An arginine projected from a helix of Helicobacter pylori phosphate acetyltransferase, at the rim of a largely nonpolar surface that extended to a neighbouring β-strand. This site was the target of a 70-residue minibinder. Every structure and every verdict on binding reported here came from computation, and none from experiment.

Target sequence: MGLEKKAKKQIKKVVLPESEDERILKAAHRLNAMGAVGLILLGDKEAINSKNLNLNLENVEIIDPSTSHYREEFANSLYELRKSKGLSEQEAEQLVLDKTYFATMLVHSGYAHAMVSGVNHS

Starting binder sequence: DEEEEFEAGFSFSVILPNGAQVKVSKNSLEVPPLEGESPEDRRLIRIVVRVMSEFFKEAEEEEEERRRRQ

Predicted structure:
């Protein structure tokens, strides 16, 4: 971290993979408004925007695992991590399309610092 | 702490790079040792847990109140 400017010590990001849950989208809006944490939502941007009830998610990063440029890197990393347990390359390629697995890879690779997962109940 | 069933309400986990999990539900908060996390990263975790918990509690209260008004 040396002599890097304080501006390069940026707000870290948290992944919210369960973007189908309106509670998650509303929480993302609140966290975004505070400006204390960067947010990554996983899902189709058009589907997310079509569900919003005028939520401000501007500047929230939205990544679709199925079209992301991270997809191949994460599949390879997941395969290397799990191949000793019998995971194949093809299985890894399919698993990273899952939002929870993709979010895990974002955190594992250092692109995000944390993820929120396992949200249940309505 | 292992849970066989969730209580009524909500639950979620904040999962960290080393695999540690902060487990949150309506009535419980399990914080693992956060050794190795910088003070700034611990602050981030606290903010996320607080905001998520407050929002889910509010959402649950709104749903319960809606039921009473029927």
């Amino acid at each position: 971290m040396g002599l890097e400017k304080k501006a390069k010590k940026q707000i870290k990001k948290v992944v919210l993979p369960e973007s189908e849950d309106e509670r998650i989208l509303k929480a993302a809006h609140r966290l975004n408004a505070m400006g204390a944490v960067g947010l990554i939502l996983l899902g189709d941007k058009e589907a997310i925007n079509s569900k919003n009830l005028n939520l401000n998610l501007e500047n929230v990063e939205i990544i679709d695992p199925s079209t992301s440029h991270y997809r191949e890197e994460f599949a390879n990393s997941l395969y290397e991590l799990r191949k000793s347990k019998g995971l194949s390359e093809q299985e890894a390629e399919q698993l990273v399309l899952d939002k929870t697995y993709f979010a895990t890879m974002l955190v594992h690779s250092g692109y995000a610092h944390a993820m929120v997962s396992g949200v249940n109940h309505s | 702490d292992e849970e066989e069933e969730f209580e009524a309400g909500f639950s979620f986990s904040v999962i960290l790079p080393n695999g540690a999990q902060v487990k949150v539900s309506k009535n419980s908060l399990e914080v693992p040792p956060l050794e190795g996390e910088s003070p700034e990263d611990r602050r981030l975790i606290r903010i996320v847990v607080r905001v998520m918990s407050e929002f889910f509690k509010e959402a649950e209260e709104e749903e319960e109140e809606r039921r009473r008004r029927q």

In the starting model, the binder's first strand paired with the target backbone at M115 and S117. Its second helix lay along the target helix bearing R23, A27, M34 and the rim arginine, R30. Each variant was made from the running best, initially the starting design, and compared with it. All mutations were in the binder.

E2→Q altered a loop residue near the N-terminus that had no stable contact with the target. With it installed, the design was predicted to be an equivalent binder. The glutamine was no more engaged than the glutamate, and the mutation was not kept.

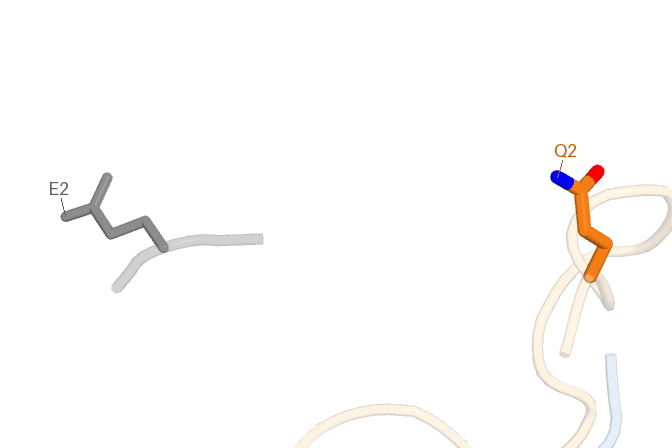
E2→Q, with the old binder overlaid on the new pose, the old side chain gray and the new orange; target residues, blue elsewhere, are too distant to appear. Throughout, dashed lines are the polar contacts of just the one model drawn; only those that persist from model to model count as bonds in the text.

F12→V shortened a first-strand side chain that rested on target V116 and V119. Placed in the running best, it shifted predicted binding very unfavorably. Valine only grazed target V116, S117 and G118, and new contacts elsewhere did not compensate. Although valine suits a strand, it probably could not cover the surface that the ring had buried.

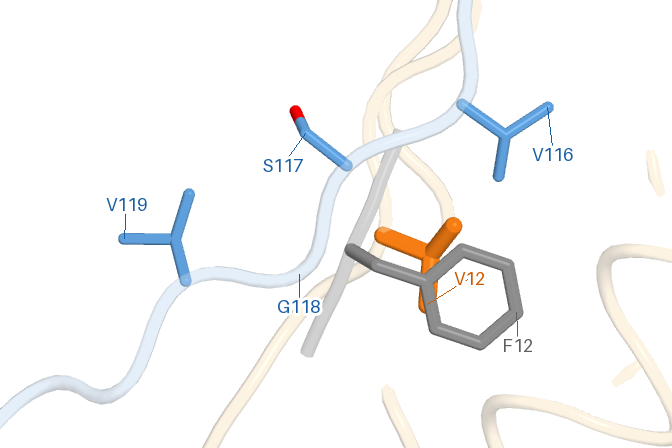
F12→V beside target V116, S117, G118 and V119.

F56→Y added a hydroxyl to a second-helix ring lying against target R23 and V119. The binder bearing it underperformed the running best in the prediction. Tyrosine kept both partners, but binder E37 and V51 lost target H113 and M34, respectively, and the salt bridge to target R30 passed from E58 to E54. The hydroxyl may have been costly to accommodate in partly nonpolar surroundings.

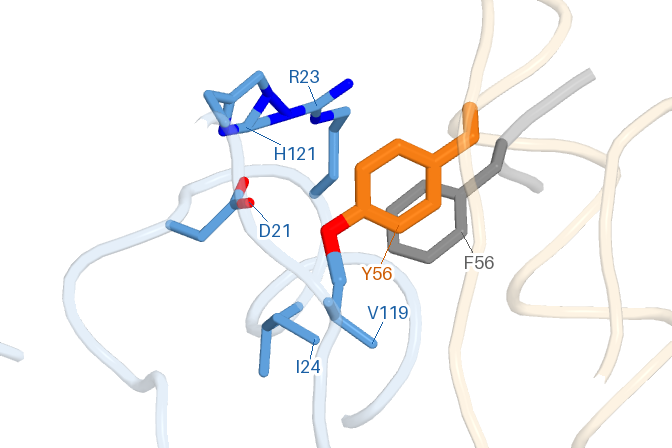
F56→Y among target D21, R23, I24, V119 and H121.

F56→I replaced the same ring, between target R23 and V119, with a branched aliphatic group. Computed affinity decreased sharply relative to the running best. Isoleucine retained R23 but no longer reached V119. Together with the tyrosine variant, this suggested that the position needed both the reach of a ring and a nonpolar tip.

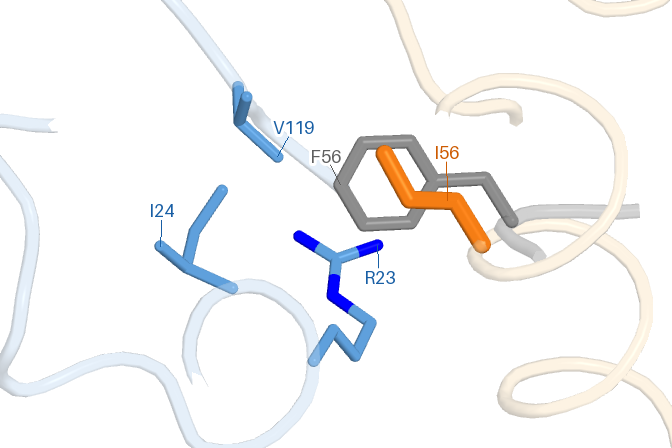
F56→I with target R23, I24 and V119.

S13→N enlarged a first-strand residue whose backbone was hydrogen-bonded to that of target S117. With it installed, the design was predicted to be a far inferior binder. The complex could not be modelled reliably, so no new contacts could be assigned and the cause remained uncertain.

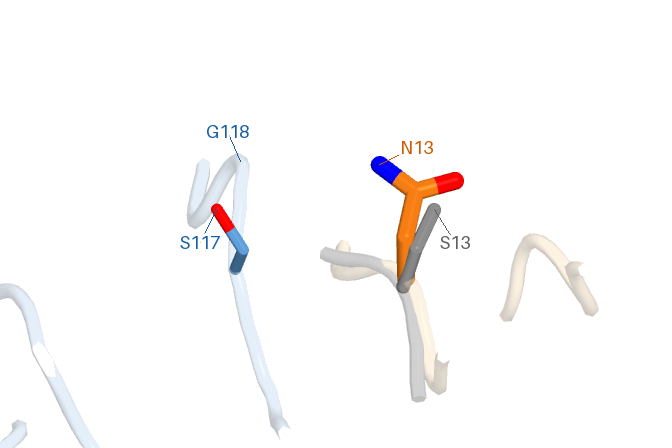
S13→N near target S117 and G118.

F10→H changed a loop residue that only brushed target R23. In the running best, it moved modelled binding strongly for the worse. Histidine brushed R23 in turn, while binder E37 lost its hydrogen bond to target H113 and binder F55 lost contact with R23. These changes hardly explained so large an effect; the phenylalanine may have supported the binder's own structure.

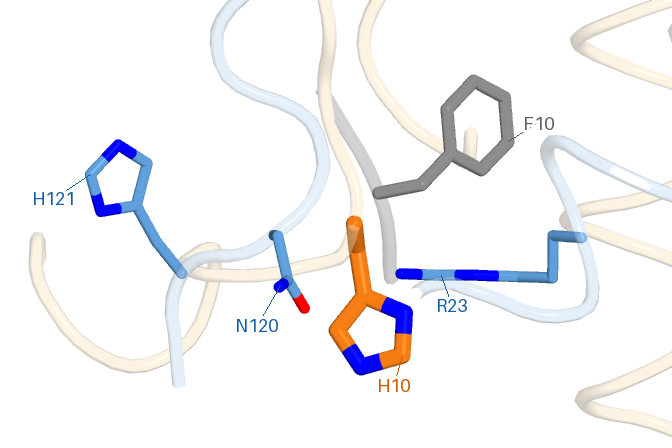
F10→H with target R23, N120 and H121.

E58→K reversed the charge of a second-helix residue that formed a salt bridge with target R30. The binder bearing it was predicted to outperform the running best, and took its place. Lysine found no lasting partner, but binder V51 gained target A27 and binder M52 gained target L16 and I24. Meanwhile, V51 lost target M34 and binder F55 lost target R23. The benefit was presumably indirect, with the helix settling into nonpolar packing worth more than an exposed ion pair.

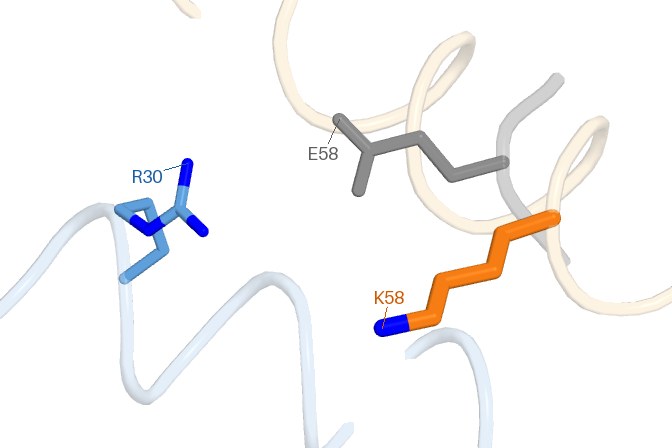
E58→K and target R30.

F55→V, made with K58 in place, removed a second-helix ring that lay across target K26, A27 and R30. Predicted affinity increased, and this double mutant became the running best. Valine sat against target R23, K26 and A27, although the recently gained contacts of binder V51 with A27 and binder M52 with L16 disappeared. A compact nonpolar side chain may have fitted more easily between the two helices.

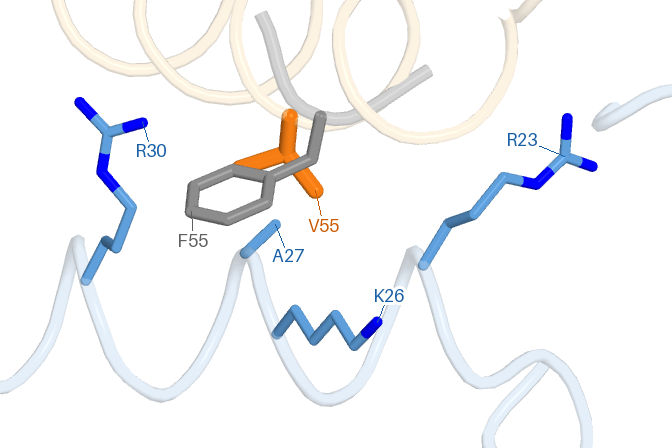
F55→V against target R23, K26, A27 and R30.

E5→L put a nonpolar side chain at a first-helix position with no persistent target contact. With it installed, the binder was expected to be about equivalent. Leucine found nothing on the target to pack against, and the running best was retained.

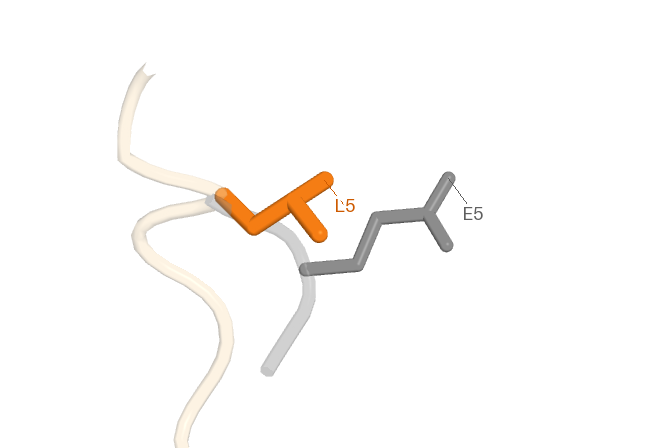
E5→L, with no target residue near enough to draw.

F12→Q exchanged the ring on target V116 and V119 for a polar amide. Placed in the running best, it shifted computed binding very unfavorably. Glutamine hydrogen-bonded to target E18 and leaned on S117, but binder S11 lost its hydrogen bonds to target N120 and binder F56 lost target V119. As with valine, the likely deficit was a broad nonpolar surface, which a new hydrogen bond did not replace.

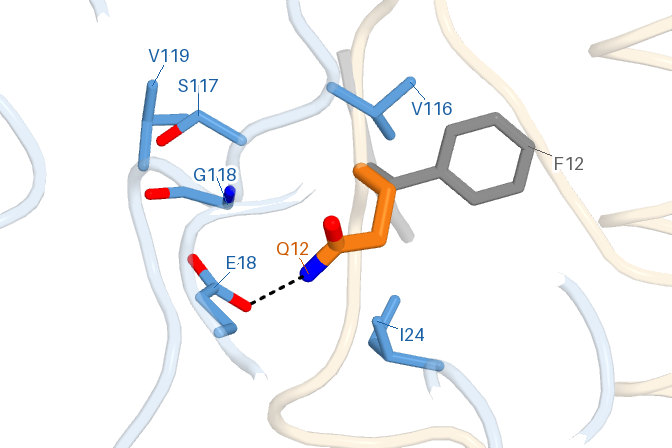
F12→Q among target E18, I24 and V116 to V119.

A8→R introduced a long, charged side chain in the first helix, where alanine had no regular target partner. The resulting binder performed like the running best in the prediction. Arginine also stayed unengaged, presumably facing solvent, and was not carried forward.

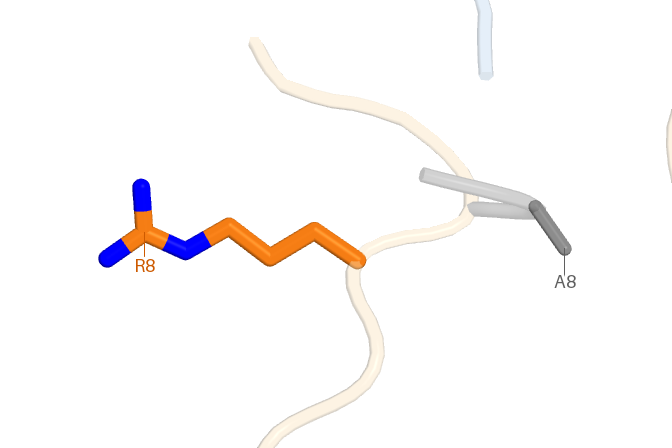
A8→R, with the old binder overlaid on the new pose and no target residue within drawing range.

E2→Q was then made in the double mutant, where the glutamate still lacked a stable target contact. Modelled affinity was maintained. Glutamine again formed no contact, suggesting that this charge mattered little in either background.

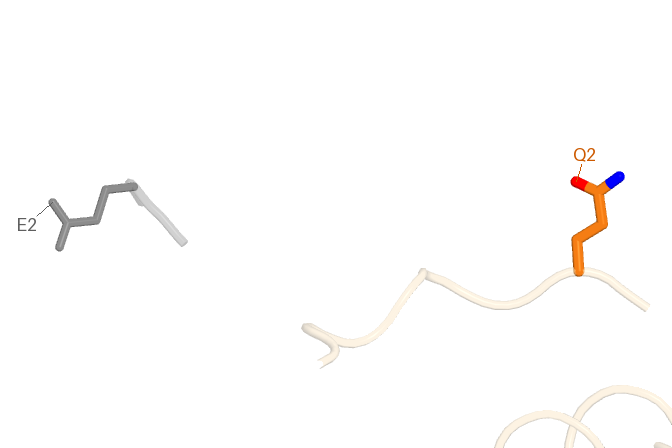
E2→Q, with the old binder superposed on the new pose and the target too distant to show.

E54→D shortened the second-helix carboxylate that now formed a salt bridge with target R30. With it installed, the design was predicted to bind about equally well, and the running best stood. Aspartate scarcely reached the arginine, implying that the bridge contributed little, as is common where water competes for both charges.

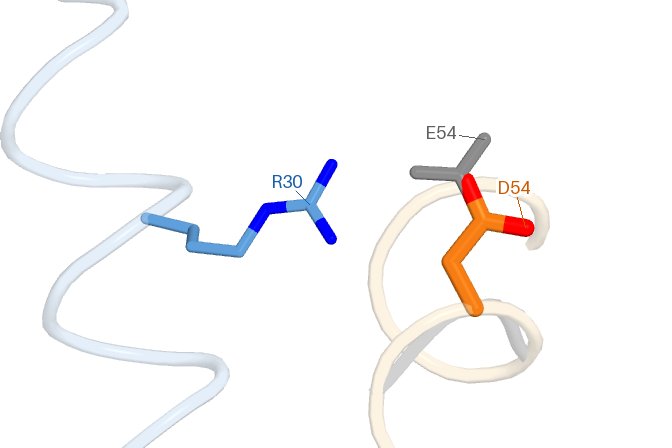
E54→D and target R30.

P17→R replaced a loop proline that rested on target V107 and H113. It left predicted binding where it was and was not adopted. Arginine kept V107, lay against target H108 and hydrogen-bonded to that residue's backbone. These gains may have roughly offset the loss of H113.

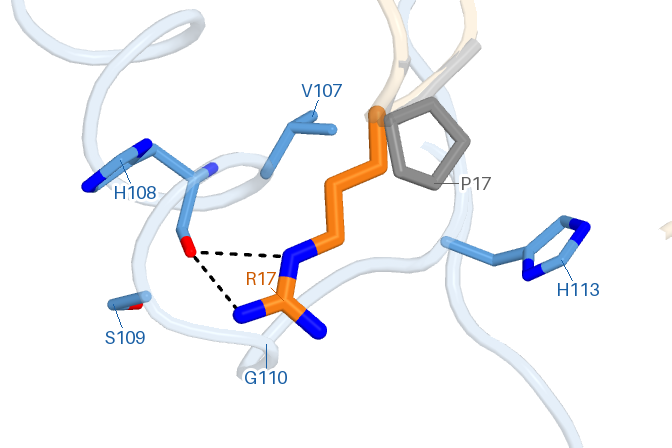
P17→R beside target V107, H108, S109, G110 and H113.

I15→L moved the branch point of a first-strand residue that met target M115 through both backbone hydrogen bonding and packing. The binder bearing it was computed to underperform the running best. Leucine preserved both interactions and added target T104, while binder M52 gained target V116, so the contacts did not explain the decline. One possibility was that β-branched isoleucine held the strand in shape better.

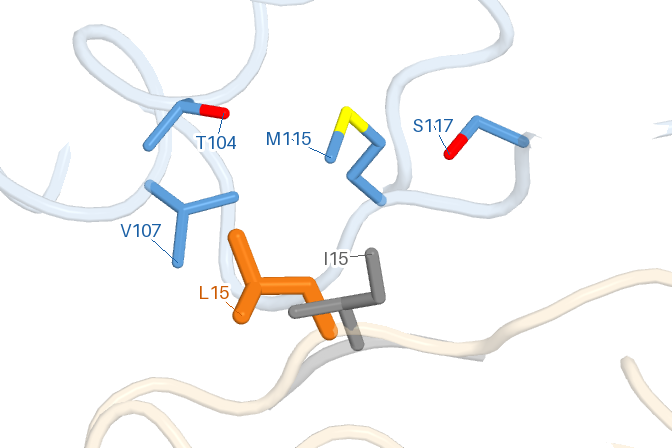
I15→L with target T104, V107, M115 and S117.

V14→I slightly enlarged a first-strand residue in marginal contact with target A114, M115 and V116. Predicted affinity held at the level of the running best, which remained unchanged. Isoleucine touched the same residues just as lightly, consistent with either β-branched nonpolar side chain serving here.

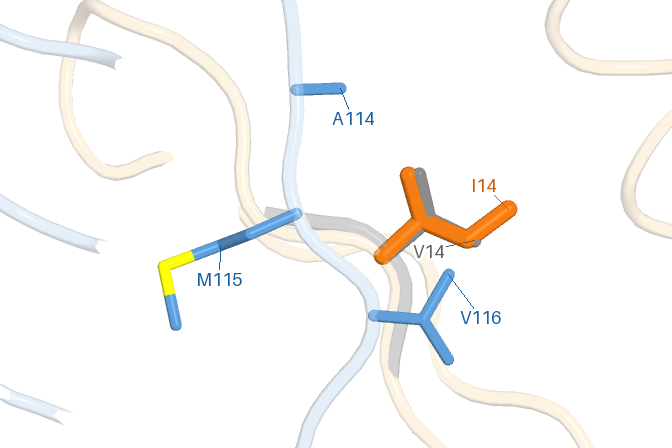
V14→I opposite target A114, M115 and V116.

G9→N added a side chain to a loop glycine whose backbone hydrogen-bonded to target N120. The variant was modelled as an equivalent binder and was not kept. Asparagine had no stable contact, binder S11 also lost its bonds to N120, and binder F12 lost target V119. Those interactions at the end of the strand therefore appeared dispensable.

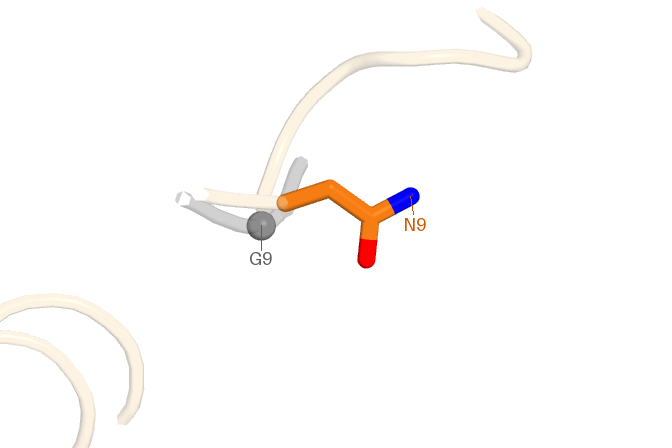
G9→N, with no target residue close enough to appear.

S13→N, now in the double mutant, again altered the residue paired with the backbone of target S117. It shifted predicted binding unfavorably, though less severely than before. The backbone hydrogen bond survived, leaving no explanation in the contacts. Asparagine's low preference for strands could account for the direction of both results.

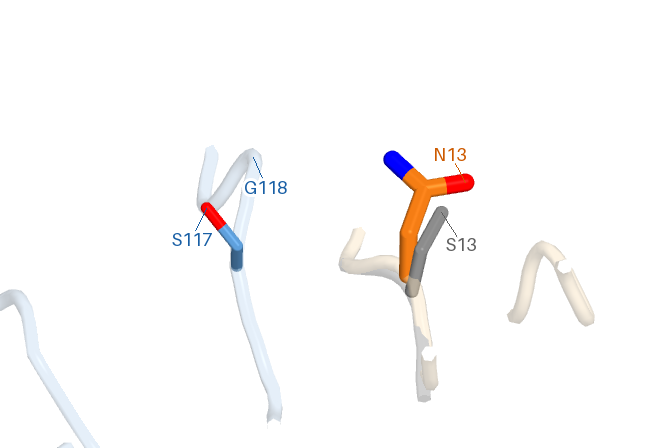
S13→N alongside target S117 and G118.

V14→D placed a charge where valine had skimmed target A114, M115 and V116. The binder bearing it fell far below the running best in predicted binding. Aspartate formed a salt bridge with target R82 and the binder moved, so that its A20 paired with target M115 and its Q21 with target S117. Binder S11 lost target N120, and binder F12 lost target V116. A carboxylate was probably hard to bury at the original strand junction, where isoleucine had been tolerated.

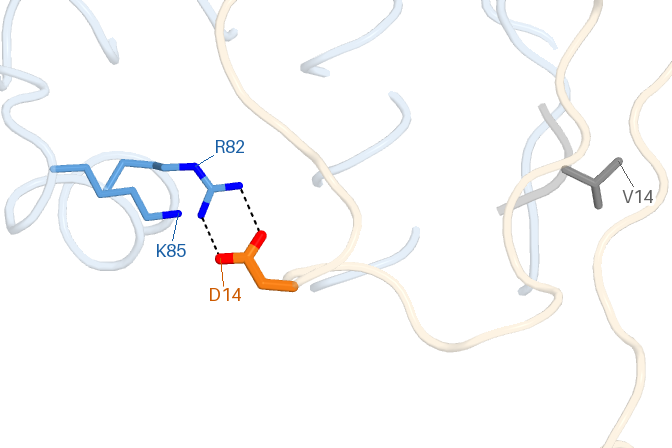
V14→D with target R82 and K85, the old binder overlaid on the new pose.

The best design overall was E58→K + F55→V, which had a confidently modelled interface and was predicted to bind far better than the starting design.

Final binder sequence: DEEEEFEAGFSFSVILPNGAQVKVSKNSLEVPPLEGESPEDRRLIRIVVRVMSEVFKKAEEEEEERRRRQ

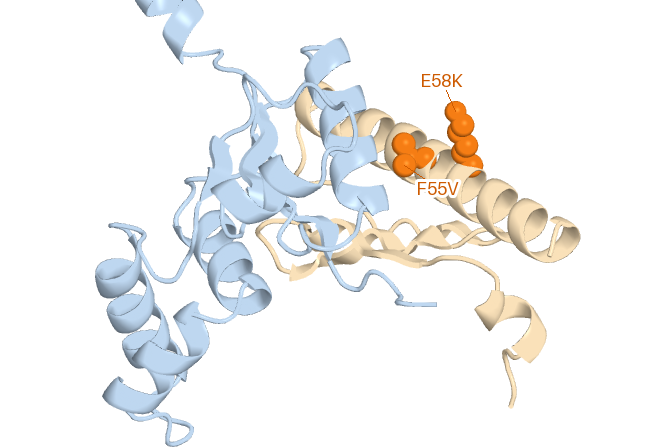
The final complex, with the target pale blue, the binder pale orange and the side chains from E58→K + F55→V as orange spheres.

The predictions favored a binder that joined the target's strand and covered the adjoining helix. On the binder strand, S13 and I15 supplied backbone pairing with target S117 and M115, and were preferred to asparagine and leucine, respectively. Position 12 called for a large nonpolar ring over target V116, and position 14 for a nonpolar residue such as valine or isoleucine. On the binder helix, phenylalanine was favored at 56, against target R23, I24 and V119, and the smaller valine at 55, over target A27. Binder L44, I47, V51 and A59 completed the nonpolar face, and D41 paired with target K12, although none of these was varied.

Charge pairing with the conspicuous target R30 earned little in the models: the bridge from binder position 54 was expendable, and an unengaged lysine at 58 was preferred to a bridging glutamate. Binder positions 2, 5, 8, 9 and 17 tolerated the mutations tried without benefiting from them. The changes to avoid, on these predictions, were a small or polar residue at 12, a carboxylate at 14, a hydroxyl or loss of the ring at 56, and histidine in place of F10, despite that residue's slight contact with the target.